The target is a four helix bundle protein from Chitinophagaceae.

Target sequence, possibly a single domain: MKEIIRLEDLEIYQLALEIGDYVWNIVIRWDYLAKRTIGSQFIEAVDSIAANISEGYGRYFFKDRKQFCYYSRGSLMETKTWSAKAHNRQLITKEEFDLLSQKLKILHYKLNTYIKALKDNTGS

Starting nanobody, numbered sequentially like the target: QVQLQESGGGLVQAGGSLRLSCAASGSIFSRSYMGWYRQAPGKQREFVAISFRDFTTVAGSVKGRFTISRDNAKNTVYLQMNSLEPEDTAVYYCNVNRRSDNYWGQGTQVTVSA

Every structure and binding outcome here is a computed prediction, and none comes from an experiment.

## Variant 1

Do Tyr33Arg and Phe55Leu compromise recognition of the target?

Prediction: Yes, recognition is compromised. In the starting template, CDR1 Tyr33 rests against target Lys103 and Ile106, and CDR2 Phe55 against target Ile106 and Tyr109. The variant cannot be placed reliably. Arginine may be repelled by Lys103, though either mutation could be responsible.

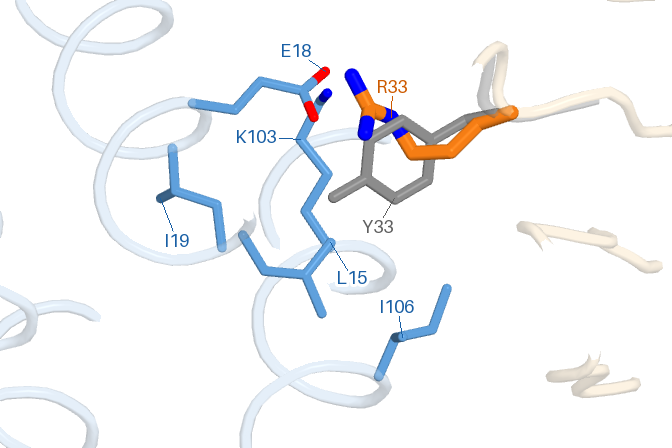
Tyr33Arg overlaid on the template's pose, with the old side chain gray, the new one orange, and target residues including Lys103 and Ile106 blue. Dashes in these pictures mark polar contacts in a single prediction; the description keeps to bonds found in a majority of the models.

## Variant 2

Would Phe52Asn with Asn97Ile be a gain or a loss for binding?

Prediction: A loss. The template's CDR2 Phe52 contacts target Leu15, while CDR3 Asn97 touches target Leu99 and hydrogen-bonds to Lys103. The variant's position is uncertain. Asparagine offers less nonpolar surface at 52, and an isoleucine side chain cannot hydrogen-bond, so both are plausible causes.

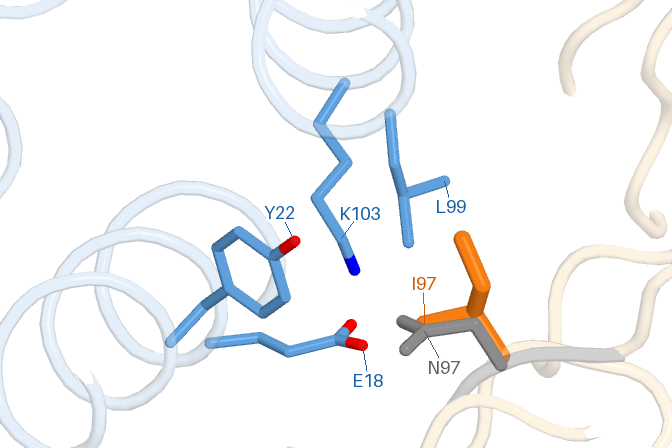
Asn97Ile overlaid on the template's pose near target Leu99 and Lys103.

## Variant 3

Do Phe52Tyr and Phe55Tyr hurt or help binding?

Prediction: Neither. Both mutations add a hydroxyl to rings that face target Leu15, Ile106 and Tyr109. Keeping the rings may preserve the fit, but the variant's pose is too doubtful to confirm this. The template stays.

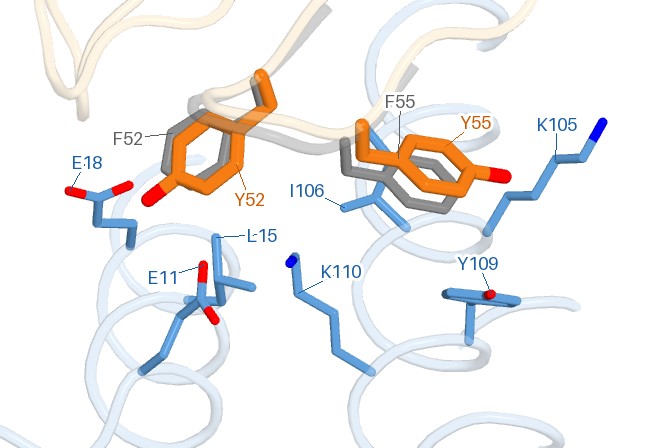
Phe52Tyr and Phe55Tyr with target Leu15, Ile106 and Tyr109.

## Variant 4

Do Asp54Leu and Arg98Gly leave binding intact?

Prediction: No, they impair it. CDR2 Asp54 only grazes target Lys110, as CDR3 Arg98 does target Glu18, and the variant has no dependable pose. Such faint contacts explain little, although each mutation removes a charge opposite to its target neighbor's.

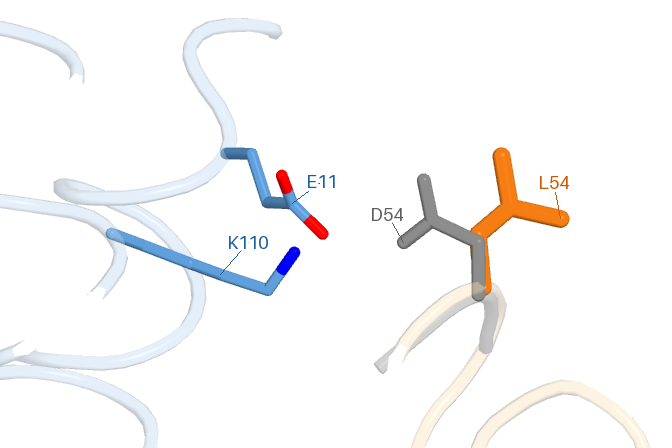
Asp54Leu overlaid on the template's pose near target Glu11 and Lys110.

## Variant 5

Is Phe55Thr with Arg99Gly an improvement or a regression over the template?

Prediction: An improvement, and this becomes the template. Thr55 keeps target Ile106, gives up Tyr109 and hydrogen-bonds to Lys110. In CDR3, Gly99 loses arginine's salt bridge to target Asp21 but retains the backbone hydrogen bond to Glu18. Binder Thr57 also gains a hydrogen bond to target Gln102 and contact with Lys105. Smaller side chains may let the loops settle closer, but neither mutation can be credited alone.

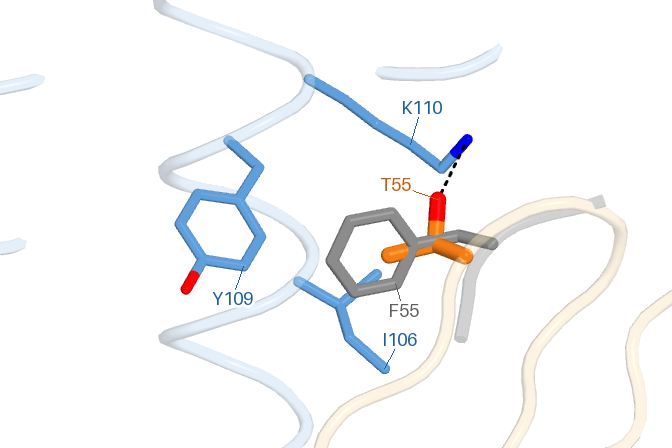
Phe55Thr with target Ile106, Tyr109 and Lys110.

## Variant 6

Does Asn97Met compromise recognition of the target?

Prediction: Yes, severely. Binder Asn97 lies against target Leu99 and hydrogen-bonds to Lys103; with methionine, no trustworthy pose emerges. Together with the earlier variant containing Ile97, this suggests that the site needs a compact polar partner for the lysine.

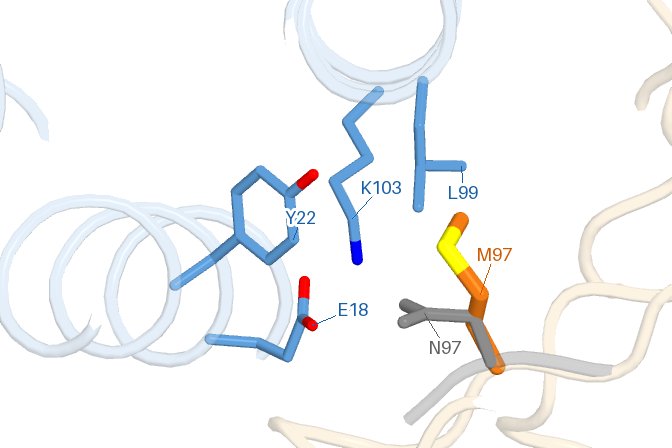
Asn97Met overlaid on the template's pose near target Tyr22, Leu99 and Lys103.

## Variant 7

Would Arg31Leu with Ser100Ala be a gain or a loss for binding?

Prediction: A gain, and both mutations enter the template. In CDR1, Leu31 sits against target Gln14, which arginine only brushed. In CDR3, Ala100 keeps serine's contact with target Asn25, and binder Tyr33 now reaches target Glu18. Nonpolar groups may be easier to bury here, though this variant cannot separate the two effects.

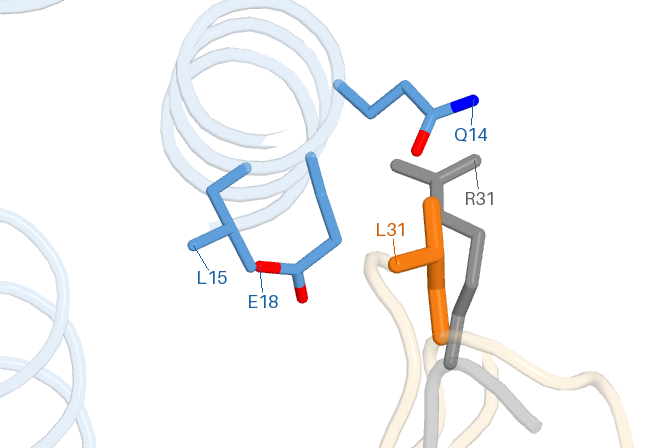
Arg31Leu with target Gln14, Leu15 and Glu18.

## Variant 8

Do Leu31Gly and Thr55Tyr hurt or help binding?

Prediction: Neither, so the template stays. Gly31 loses steady contact with target Gln14, and Tyr55 keeps Ile106 but lacks the hydrogen bond to Lys110. Binder Phe52 also loses its contact with target Lys110, and binder Thr57 leaves Gln102 and Lys105. The contacts do not explain why these losses are tolerated.

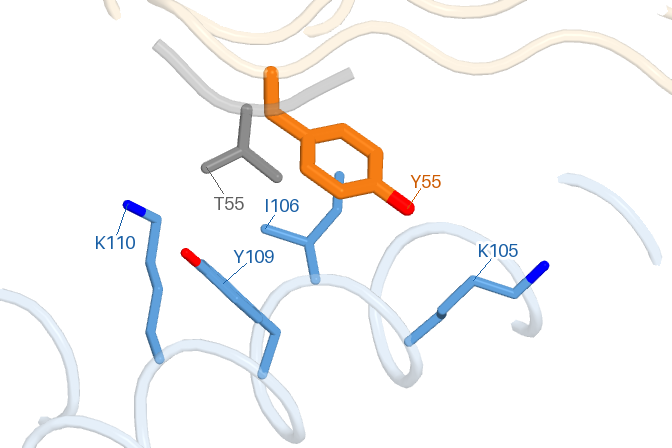
Thr55Tyr with target Ile106, Tyr109 and Lys110.

## Variant 9

Do Ile50Arg and Phe52Met leave binding intact?

Prediction: No, they impair it greatly. In the template's CDR2, Ile50 meets target Gln102, and Phe52 spans Leu15, Ile106 and Lys110. The variant cannot be positioned with confidence. Burying arginine's charge, losing the flat ring, or both could be the cause.

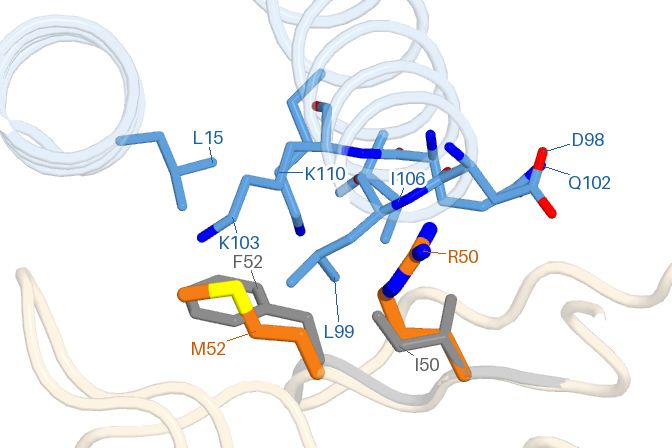
Ile50Arg and Phe52Met overlaid on the template's pose near target Leu15, Gln102 and Ile106.

## Variant 10

Is Tyr33Asp with Gly99Pro an improvement or a regression over the template?

Prediction: A large regression. Binder Tyr33 contacts target Glu18, Lys103 and Ile106, and the Gly99 backbone hydrogen-bonds to Glu18. The variant's placement is unresolved. Aspartate may be repelled by Glu18, while proline restricts the loop and has no backbone NH to donate.

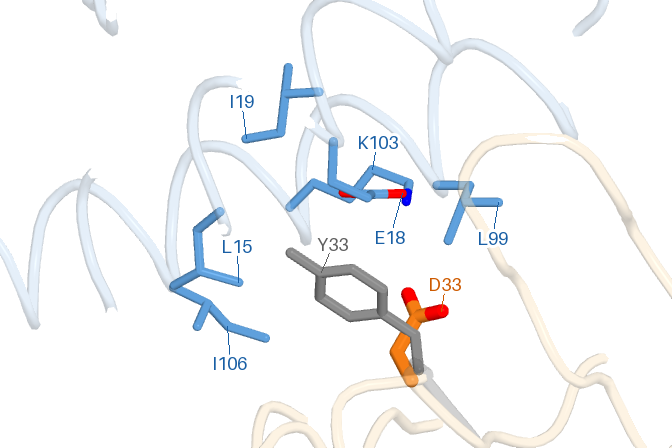
Tyr33Asp overlaid on the template's pose near target Glu18, Lys103 and Ile106.

## Variant 11

Does Phe52Tyr alone compromise recognition of the target?

Prediction: No, recognition is essentially unaffected, and the template keeps phenylalanine. Tyr52 covers the same target residues, Leu15, Ile106 and Lys110, suggesting that the ring is what matters. Binder Tyr33 gains a hydrogen bond to target Glu18, perhaps offset by binder Leu31 leaving target Gln14 and binder Asp54 nearing the like-charged target Glu11.

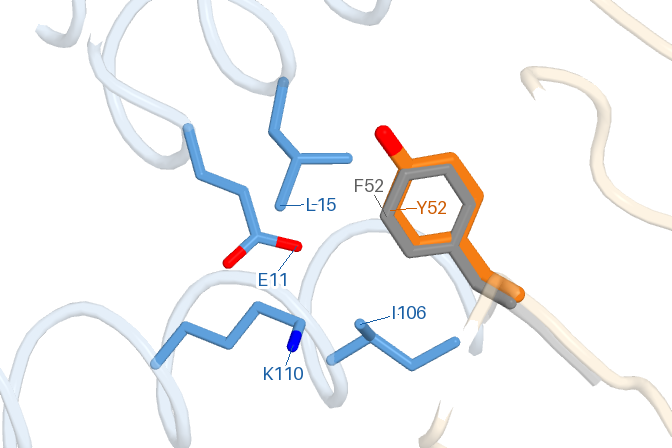
Phe52Tyr with target Leu15, Ile106 and Lys110.

## Variant 12

Would Thr57Val be a gain or a loss for binding?

Prediction: Neither one, and threonine stays. At this CDR2 position, the similarly shaped valine keeps target Lys105 and trades the hydrogen bond to Gln102 for contact with Ile106. Binder Leu31 also slips off target Gln14. The added nonpolar contact may make up for the lost bond.

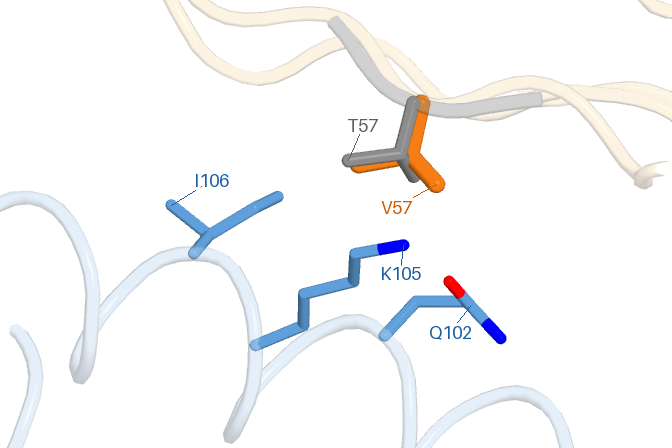
Thr57Val with target Gln102, Lys105 and Ile106.

## Variant 13

Does Tyr33Phe hurt or help binding?

Prediction: It helps, and Phe33 joins the template. The ring keeps target Glu18, Lys103 and Ile106 and adds Leu15. The template's tyrosine makes no hydrogen bond to the target, so removing its hydroxyl probably spares the cost of burying a polar group.

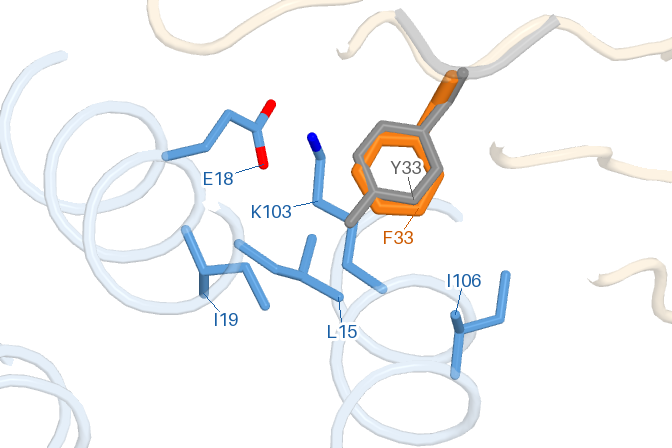
Tyr33Phe with target Leu15, Glu18, Lys103 and Ile106.

## Variant 14

Does Ala100Ser leave binding intact?

Prediction: No, it impairs binding. Both residues touch target Asn25, so the contacts do not explain the difference. Serine's hydroxyl may shed water without finding a partner. This reversal suggests that alanine contributed to the earlier paired gain.

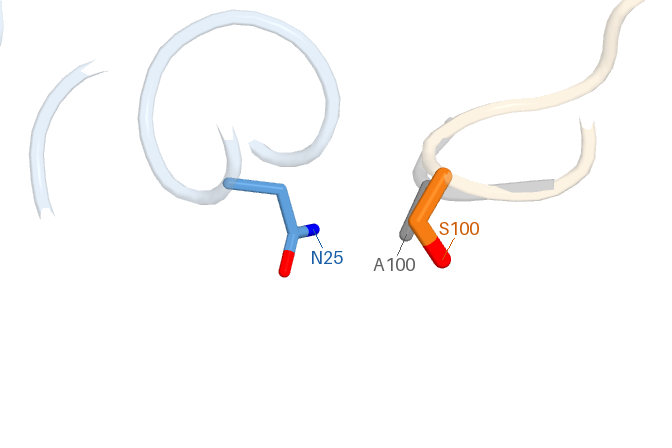
Ala100Ser with target Asn25.

## Variant 15

Is Leu31Arg with Thr55Val an improvement or a regression over the template?

Prediction: A regression. Arg31 still meets target Gln14, while Val55 keeps Ile106 and exchanges the Lys110 hydrogen bond for contact with Tyr109. The variant with Tyr55 loses that bond yet performs on par, so its absence is not a sufficient explanation. Either mutation may contribute.

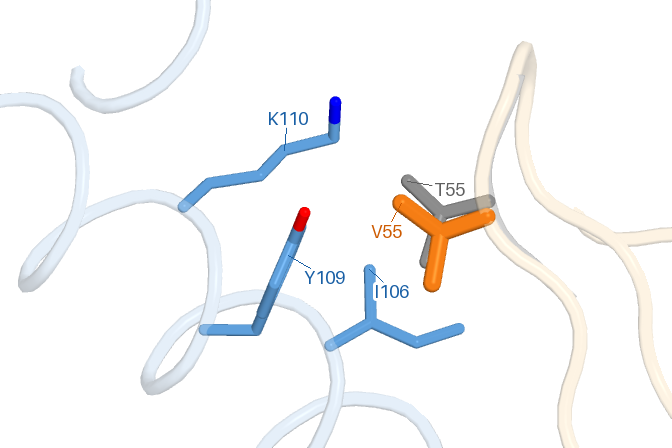
Thr55Val with target Ile106, Tyr109 and Lys110.

## Variant 16

Does Phe52Arg compromise recognition of the target?

Prediction: Yes, severely. Binder Phe52 lies across target Leu15, Ile106 and Lys110, and the arginine variant yields no credible pose. A positive charge probably suits neither the nonpolar patch nor the neighboring lysine.

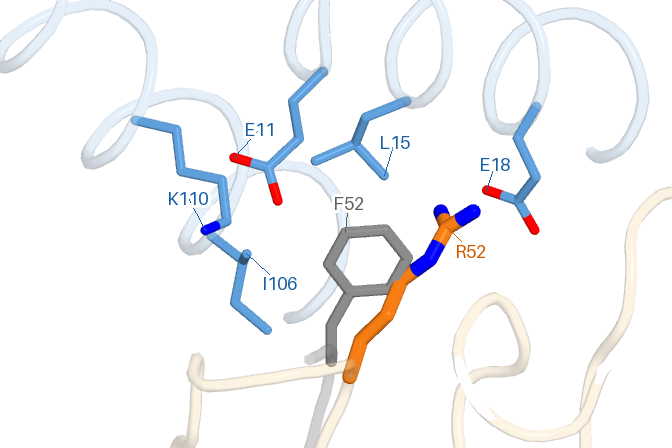
Phe52Arg overlaid on the template's pose near target Leu15, Ile106 and Lys110.

## What the target wants

The best design is variant 13, carrying Arg31Leu, Tyr33Phe, Phe55Thr, Arg99Gly and Ser100Ala. It is predicted to bind far better than the starting nanobody, with moderate confidence in the modelled interface.

Final sequence: QVQLQESGGGLVQAGGSLRLSCAASGSIFSLSFMGWYRQAPGKQREFVAISFRDTTTVAGSVKGRFTISRDNAKNTVYLQMNSLEPEDTAVYYCNVNRGADNYWGQGTQVTVSA

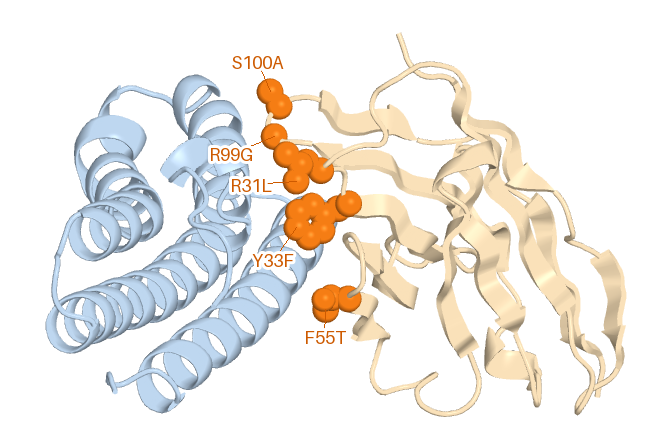
The final complex, with the target pale blue, the binder pale orange and the mutated side chains as orange spheres.

The predictions favor aromatic rings over target Leu15 and Ile106: phenylalanine at binder position 33, and phenylalanine or tyrosine at 52. In CDR3, they favor Asn97 as the partner of target Lys103 and alanine over serine at 100, against target Asn25. Binder Gly99, whose backbone bonds to target Glu18, Thr55 beside target Lys110, and Leu31 against target Gln14 all belong to favored pairs of mutations, but none is tested alone. Binder position 57 accepts threonine or valine.

Around this core, the model places salt bridges from binder Arg45, Arg53 and Asp54 to target Glu95, Glu11 and Lys110, respectively, while binder Phe47 and Ile50 lie against target Gln102. Their individual contributions are untested.

The predictions most clearly disfavor arginine at binder position 52 and methionine at 97. Charges at 33, arginine at 50 and proline at 99 also look risky, though each appears only alongside another mutation.